The binder covers a surface of helices, a short strand and loops on a putative pre-16S rRNA nuclease from Actinoplanes, where hydrophobic patches lie among charged side chains. It is a 92-residue minibinder that meets this target mainly through its first two helices.

Target sequence: MSAWSRGRRLAVDVGKVRVGVAISDPDGILATPLVTVARDMGAAPDVVPRDIAELVRLVGEHEVVQIVVGLPVRLNGREGDAAIDIRAYAGRLEHAVGQVPIVLADERMSTVVATRRLAERGVRGKRQRAVVDQAAAVEILQSWLDAQRRQTR

Starting binder: NADEIKEIIRKEVRRQLKIMEESGMSKEDAEENLEGWLKMIKELRDALIEEFEDDEDEDEEKKDKLNEFFDKMVDDLKKFMDVIEKEDDEED

Structure prediction before any mutation:
Amino acid sequence: MSAWSRGRRLAVDVGKVRVGVAISDPDGILATPLVTVARDMGAAPDVVPRDIAELVRLVGEHEVVQIVVGLPVRLNGREGDAAIDIRAYAGRLEHAVGQVPIVLADERMSTVVATRRLAERGVRGKRQRAVVDQAAAVEILQSWLDAQRRQTR
Amino acid sequence: NADEIKEIIRKEVRRQLKIMEESGMSKEDAEENLEGWLKMIKELRDALIEEFEDDEDEDEEKKDKLNEFFDKMVDDLKKFMDVIEKEDDEED
């Protein structure tokens, strides 16, 4: 019952300039694309960044009970600069949402790496990138949901 | 290129439809899920169409092919939504 109570989960694929967002049904069966949010790189230190504020709004609107943040881990198990940035982002989000738990999901067990590689090679323009970011967030969330079910059985 | 992105989305949509059939997910949750996917599919189609020049015959043929691909995917989703609505009415 610890991590698997009924309620929607929200997942984020945190990139350098954009955050892809996916959300689940209340029973945690399926992930659905939700939105892509531009990262606010210019917020003053005492101002909540606009992207963080939007995620907080979405968490409230959808009554999210858990947030899943995708974490890129190299095949050898080590973390690079992207993982450092993502952990910092998760910390800011955790501070802003308050009591909603945040978990970091190891991306090695999902298809998200392949999706990102295809996007880097074939995607042109902001609109296509936004769609791919949401697809990546769906892959992160769906893999995590599937893994959680296996662990609770 | 665009073919790879389309296939990623197509595969995930097929996975979603199969899981919805097997899961016993509520009609309301299934419809919400499908609406979210429809929104992203339309956004992807529009984004891919933006790359083409209207005045080239080769681009027009590629646009038609893209539209046919997405139209079929949207039709599949809408037909599934209709099936869900009918099952709910009949279970009363």
């Amino acid at each position: 019952m610890s991590a698997w109570s009924r309620g929607r989960r929200l997942a984020v694929d945190v990139g350098k300039v954009r955050v892809g967002v996916a959300i689940s049904d209340p029973d945690g069966i399926l992930a659905t694309p939700l939105v892509t949010v531009a990262r606010d790189m210019g917020a003053a230190p005492d101002v909540v960044p606009r992207d963080i504020a939007e995620l907080v709004r979405l968490v409230g609107e959808h009554e999210v009970v858990q947030i899943v943040v995708g974490l890129p881990v190299r095949l050898n198990g080590r973390e690079g600069d992207a993982a450092i940035d993502i952990r910092a982002y998760a910390g800011r989000l955790e501070h802003a949402v308050g009591q909603v738990p945040i978990v970091l999901a190891d991306e090695r067990m999902s298809t998200v790496v392949a999706t990102r590689r295809l996007a880097e090679r074939g995607v042109r323009g902001k609109r296509q990138r936004a769609v791919v970011d949401q697809a990546a967030a769906v892959e992160i969330l769906q893999s995590w949901l599937d893994a959680q079910r296996r662990q609770t059985r | 290129n665009a073919d790879e992105i389309k296939e990623i989305i197509r595969k995930e949509v097929r996975r979603q439809l199969k899981i919805m059939e097997e899961s016993g997910m509520s009609k309301e949750d299934a419809e919400e899920n499908l609406e979210g996917w429809l929104k992203m599919i339309k956004e992807l189609r529009d984004a891919l169409i933006e790359e083409f020049e209207d005045d080239e015959d080769e681009d027009e043929e590629k646009k038609d092919k893209l539209n046919e691909f997405f139209d079929k995917m949207v039709d599949d989703l809408k037909k599934f939504m209709d099936v869900i609505e009918k099952e709910d009415d009949e279970e009363d």

Helix 1 runs from target Val123 and Leu118 toward target Leu30, and helix 2 returns across target Pro33, Val131 and Arg127. All structures and outcomes here are computed predictions about the interface, not measurements. Each design is made from, and compared with, the best design so far. Residues belong to the binder unless marked as the target's.

Q: Is Ile8Lys+Leu44Gln predicted to be affinity-enhancing, affinity-reducing or neutral?

A: Strongly affinity-reducing, by prediction. Ile8 in helix 1 rests against target Thr115 and Leu118, and Leu44 in helix 2 against target Val131. The variant has no reliable bound arrangement. Charged or polar groups may be costly to bury here, though either mutation could be responsible. The starting design stays.

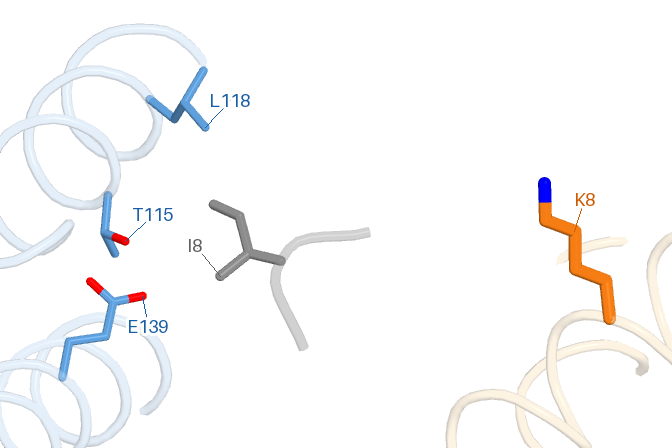
Ile8Lys laid onto the earlier pose, with the old side chain gray, the new one orange, and target Thr115, Leu118 and Glu139 blue. Dashes in these pictures mark polar contacts in a single prediction; the text follows the consensus of the predictions, so the two can differ.

Q: What does Asn1Ser+Gly36Ala do to predicted complex formation?

A: Complex formation is predicted to be favoured. Asn1 only grazes target Gly122, whereas Ser1 makes a backbone-to-backbone hydrogen bond with it. In helix 2, Ala36 settles against target Thr32, which glycine hardly reaches. The added methyl may fill a gap and steady the helix. Both mutations carry forward.

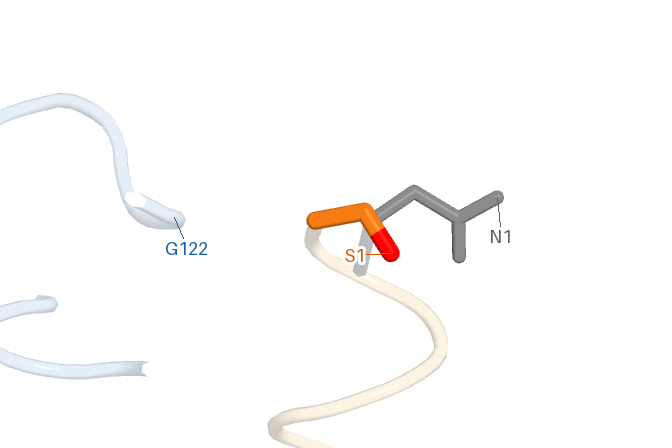
Asn1Ser beside target Gly122.

Q: Is Ser1Ile+Glu32Leu+Leu44Ile expected to hurt binding?

A: Yes, predicted binding suffers badly, and the design is dropped. No convincing complex emerges. Leucine cannot keep the salt bridge from Glu32 in helix 2 to target Arg8, and the isoleucines might disturb the fit at target Gly122 and Val131.

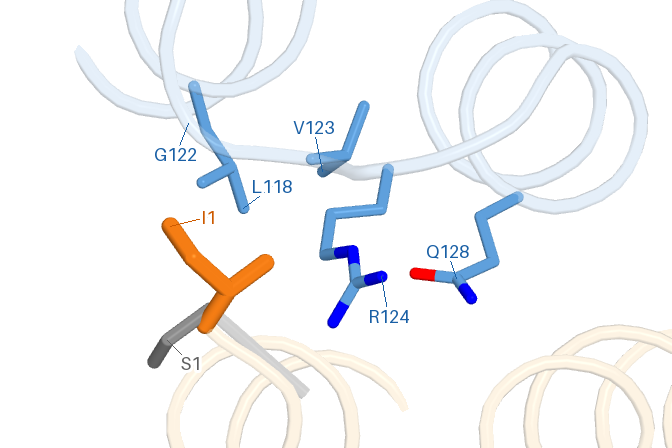
Ser1Ile laid onto the earlier pose, near target Leu118, Gly122, Val123, Arg124 and Gln128.

Q: How does Ser23Val+Asn33Ser+Glu51Arg fare against the best design so far?

A: It is predicted to fare far worse and is set aside. Its placement is uncertain, so only the old contacts offer clues. Ser23 brushes target Ile29, Asn33 lies against target Leu30 and Thr32, and Glu51 pairs with target Arg124 while hydrogen-bonding to target Gln128. Arg51 could turn that charge attraction into repulsion, and Ser33 may leave a gap.

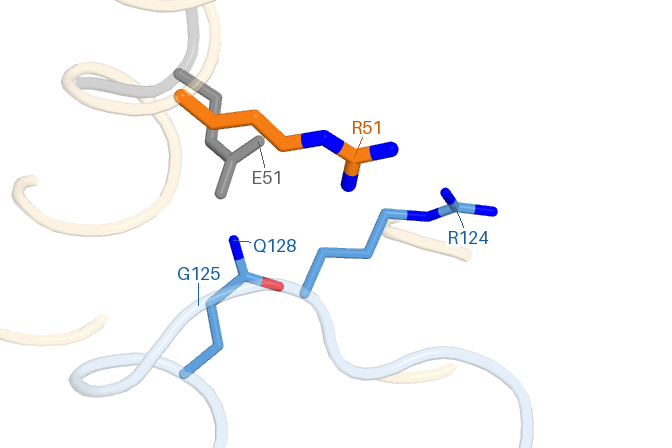
Glu51Arg with target Arg124, Gly125 and Gln128.

Q: How would you classify the predicted effect of Met40Tyr+Ala47Met on affinity?

A: Sharply affinity-reducing in the model, with no dependable docking. In helix 2, Met40 nestles among target Pro33, Val131 and Gln134, and Ala47 sits against target Arg127 and Gln128. Both replacements are larger, so crowding is plausible. Neither is kept.

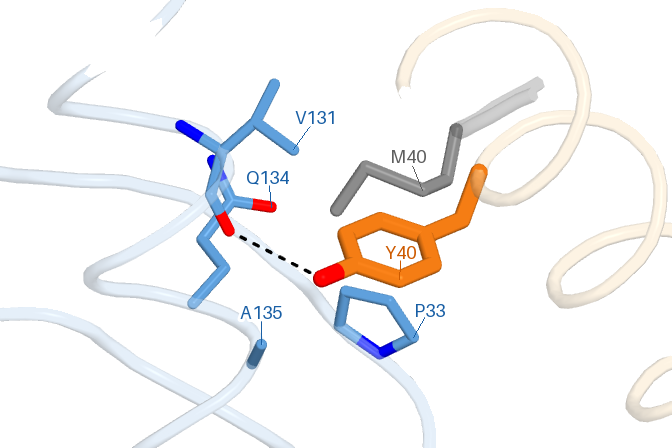
Met40Tyr among target Pro33, Val131, Gln134 and Ala135.

Q: Can you predict the effect of Ser23Met+Asn33Phe+Glu43Tyr on complex formation?

A: It is predicted to be heavily disfavoured, so the design is discarded. The binder finds no clear position. A phenyl ring may not fit where Asn33 meets target Leu30 and Thr32, and Tyr43 gives up a salt bridge to target Arg127. Met23 also adds bulk in the loop near target Ile29.

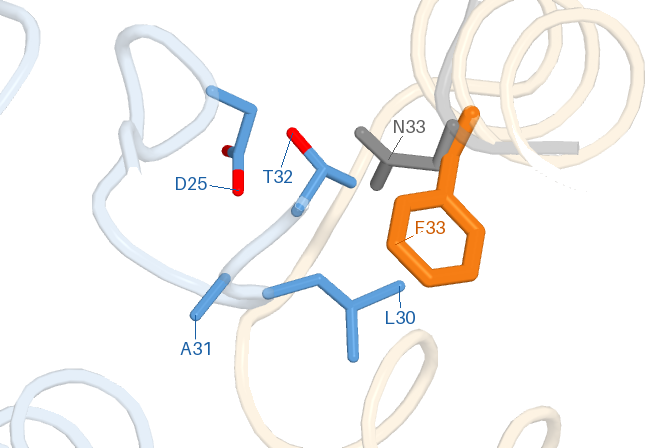
Asn33Phe laid onto the earlier pose, with target Asp25, Leu30, Ala31 and Thr32.

Q: Does Ile9Phe+Trp37Tyr hurt predicted binding?

A: Yes, predicted binding is much poorer, and the pair is left behind. Ile9 in helix 1 contacts target Val131, while Trp37 in helix 2 spans target Pro33 and Val138. Resizing both may upset how the helices fit this hydrophobic patch, but without a trustworthy complex the cause stays open.

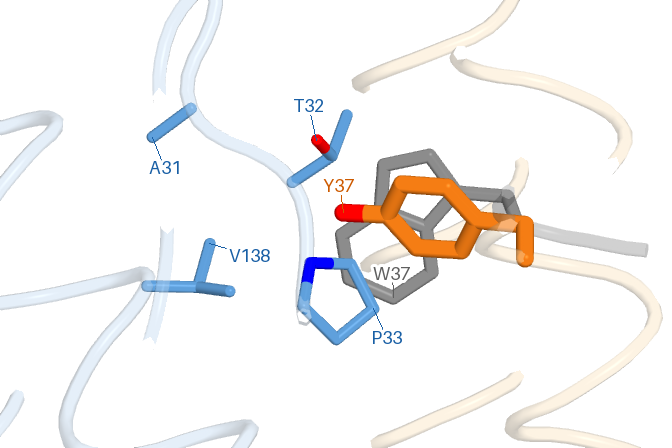
Trp37Tyr with target Ala31, Thr32, Pro33 and Val138.

Q: How does Met40Leu+Glu53Asp compare with the best design so far?

A: It is predicted to fare better. Leu40 keeps methionine's contacts with target Pro33, Val131 and Gln134, while loop position 53 has no lasting contact before or after. Nearby, Asn33 trades packing on target Thr32 for hydrogen bonds to that residue and the backbone of target Ala31, and Ala36 shifts onto target Pro33. The less flexible leucine may seat helix 2 better, though its effect is not isolated. Both mutations carry forward.

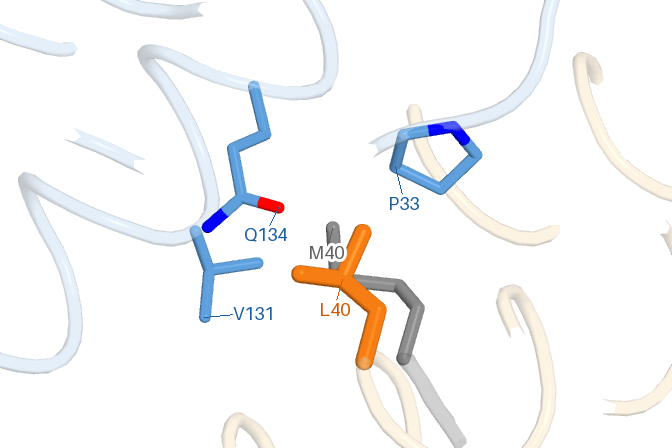
Met40Leu among target Pro33, Val131 and Gln134.

Q: Would Ser1Ala+Met25Asp be predicted to enhance affinity, reduce it or leave it alone?

A: It is predicted to reduce affinity greatly and is not retained. No well-defined complex results. Met25, in the loop after helix 1, lies against target Asp25, Ile29 and Leu30. Aspartate would bring a negative charge beside an acid and two hydrophobic side chains. That seems likelier trouble than Ala1, which could in principle keep the backbone bond to target Gly122.

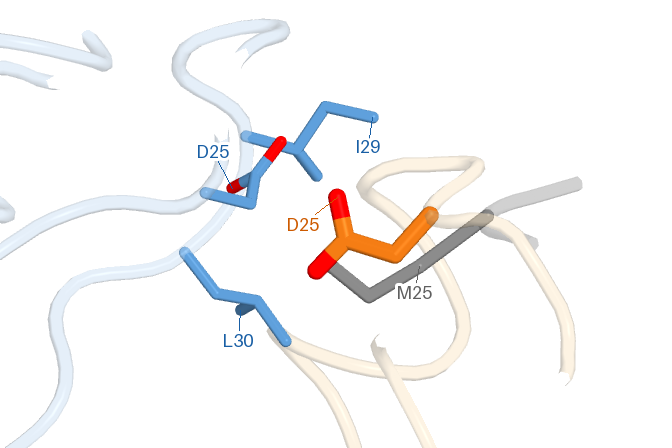
Met25Asp laid onto the earlier pose, beside target Asp25, Ile29 and Leu30.

Q: What outcome do you predict for complex formation with Glu12Trp+Met25Tyr+Glu51Trp?

A: It is predicted to be strongly disfavoured. Glu12 in helix 1 touches target Val138, whereas Trp12 reaches target Thr115, Leu118 and Ala135, and the binder shifts. Tyr25 loses methionine's contacts, Trp51 loses the hold on target Arg124 and the hydrogen bond to target Gln128, and Glu4 and Ile5 also shed contacts. The new packing apparently cannot repay losses at both ends of the interface. The design is rejected.

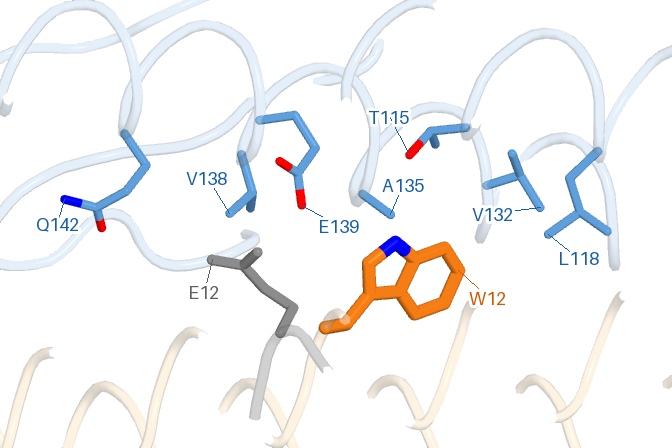
Glu12Trp with target residues including Thr115, Leu118, Ala135, Val138 and Glu139.

Q: Does Arg15Asn+Glu43Tyr+Glu50Lys hurt binding in the model?

A: Yes, modelled binding falls steeply, with no credible placement, and nothing is kept. The mutations remove salt bridges from Arg15 to target Asp146 and from Glu50 to target Arg127. Lys50 may repel that arginine, while Tyr43 takes away another acid that lies just within its reach.

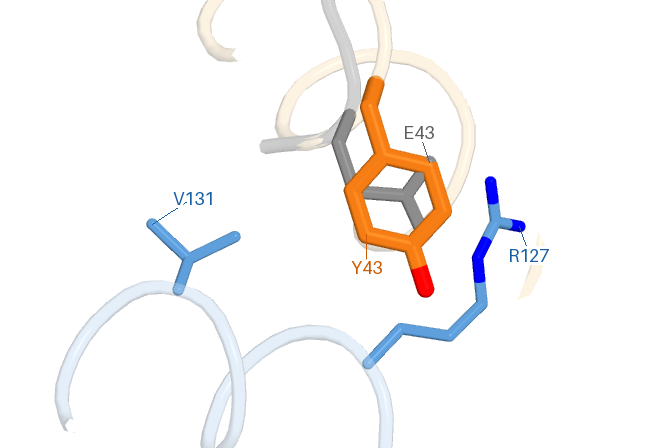
Glu43Tyr laid onto the earlier pose, near target Arg127 and Val131.

Q: How does Arg15Ser+Met25Trp fare beside the best design so far?

A: It is predicted to fare about equally and is not adopted. Neither new residue holds a steady contact, so the salt bridge to target Asp146 and methionine's packing on target Asp25, Ile29 and Leu30 disappear. The contacts do not explain why this costs so little, but neither original side chain seems essential.

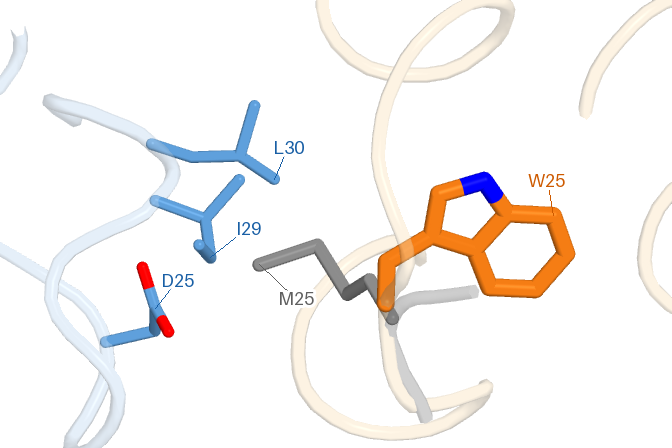
Met25Trp with target Asp25, Ile29 and Leu30.

Q: Is Ile9Trp+Glu51His expected to be affinity-enhancing, affinity-reducing or neutral?

A: It is expected to be markedly affinity-reducing and goes no further. The bound geometry is unresolved. Tryptophan may overcrowd position 9, as phenylalanine may do in the earlier design. Histidine also removes the negative charge where Glu51 meets target Arg124 and Gln128, so either could be at fault.

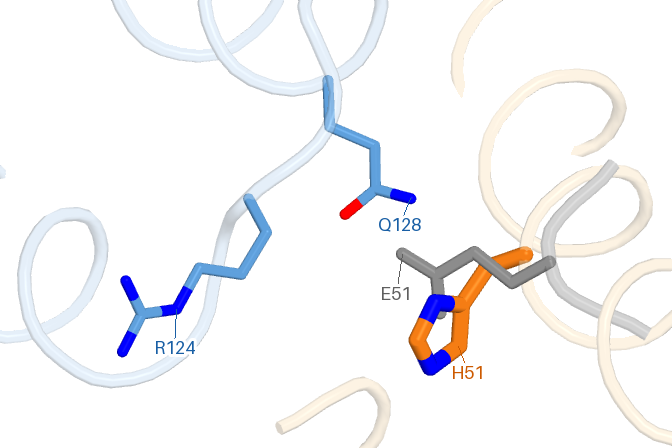
Glu51His beside target Arg124 and Gln128.

Q: How is Glu12Ile+Glu51Asp+Met73Leu predicted to affect complex formation?

A: Complex formation is predicted to be favoured. Glu12 touches target Val138 but sits near the like charge of target Glu139. Ile12 instead packs against that glutamate, plausibly relieving repulsion. Asp51 preserves the charge, the contact with target Arg124 and the hydrogen bond to target Gln128. Position 73 in helix 3 stays off the interface. The credit cannot be divided, and all three carry forward.

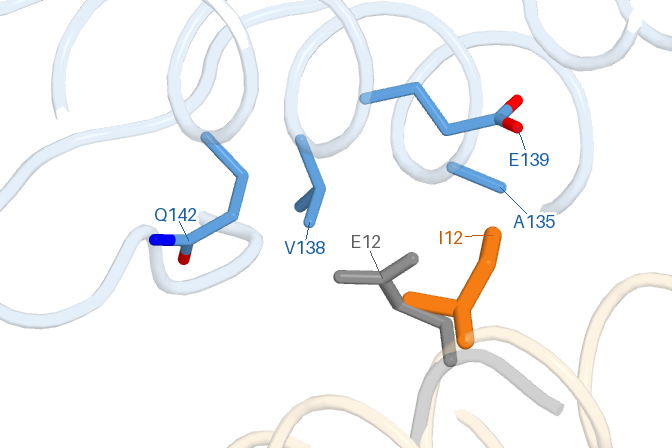
Glu12Ile with target Ala135, Val138, Glu139 and Gln142.

Q: Is Ser23Asn+Glu58Asp+Asp82Lys predicted to hurt binding?

A: No, predicted binding is essentially unchanged. Asn23 leans on target Ile29 as serine does, and positions 58 and 82 in helix 3 make no regular target contact either way. Gains elsewhere, including a salt bridge from Asp55 to target Arg124, bring no clear benefit. The best design so far stands.

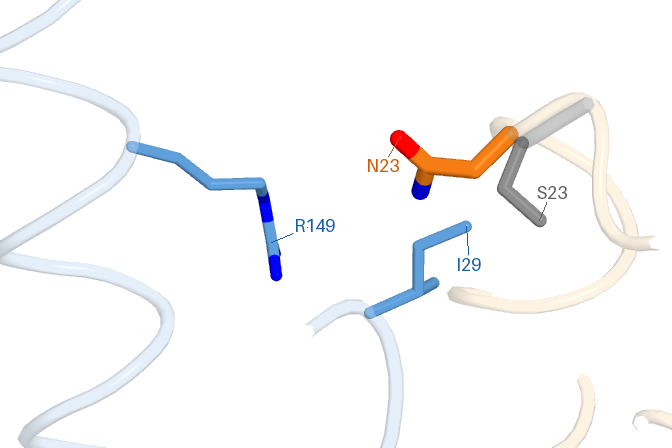
Ser23Asn with target Ile29 and Arg149.

Q: Briefly, how does Ile8Ala+Trp37Tyr fare against the best design so far?

A: About equally, by prediction, so it is not taken up. Ala8 nearly loses touch with target Leu118. Tyr37 keeps target Pro33 and exchanges target Val138 for contact with target Thr32 and a hydrogen bond to the backbone of target Ala31. These changes may offset each other. Tyrosine's acceptability here points toward Ile9Phe as the earlier problem, although the surrounding sequence differs.

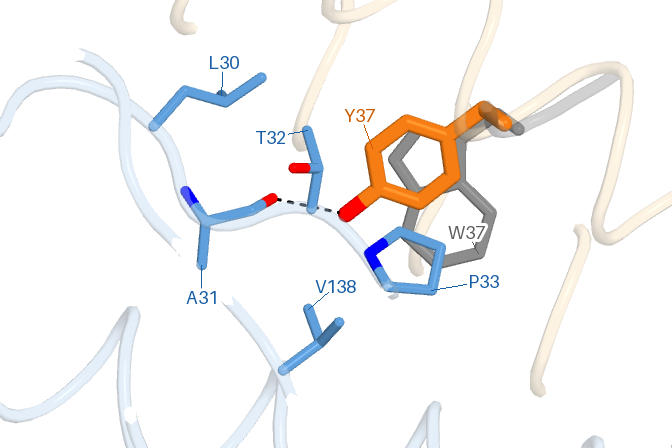
Trp37Tyr with target Leu30, Ala31, Thr32, Pro33 and Val138.

The best design overall carries Asn1Ser+Glu12Ile+Gly36Ala+Met40Leu+Glu51Asp+Glu53Asp+Met73Leu. It is predicted to be far better than the start, with a confidently modelled interface.

Final binder: SADEIKEIIRKIVRRQLKIMEESGMSKEDAEENLEAWLKLIKELRDALIEDFDDDEDEDEEKKDKLNEFFDKLVDDLKKFMDVIEKEDDEED

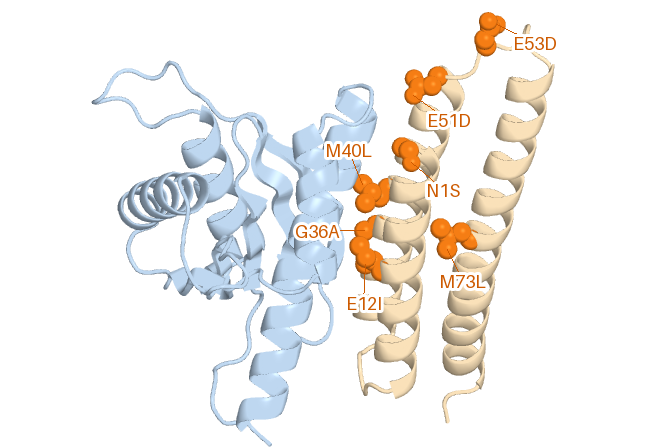
The final complex, with the target pale blue, the binder pale orange and side chains that differ from the start as orange spheres.

The predictions favour a closely fitted hydrophobic centre. Ala36, an aromatic residue at 37, Leu40 and Leu44 cover the patch around target Pro33 and Val131. Helix 1 adds Ile5 against target Val123 and Val132, Ile19 and Met20 against target Leu30, and an uncharged, medium-sized Ile12 beside target Glu139. Gln16 and Asn33 supply hydrogen bonds to the target's strand. Acids at 32, 43, 46, 50 and 51 complement target Arg8, Arg127 and Arg124, while positions 8, 15, 23 and 25 tolerate some substitutions.

The predictions disfavour designs with bulky rings at 9, 12, 33 or 40, a polar replacement at 44, an acid at 25, or lost negative charges opposite the target's arginines. Because these mutations arrive in combinations, each warning is an inference. Overall, this surface appears to reward modest changes in size that preserve packing and match its charges.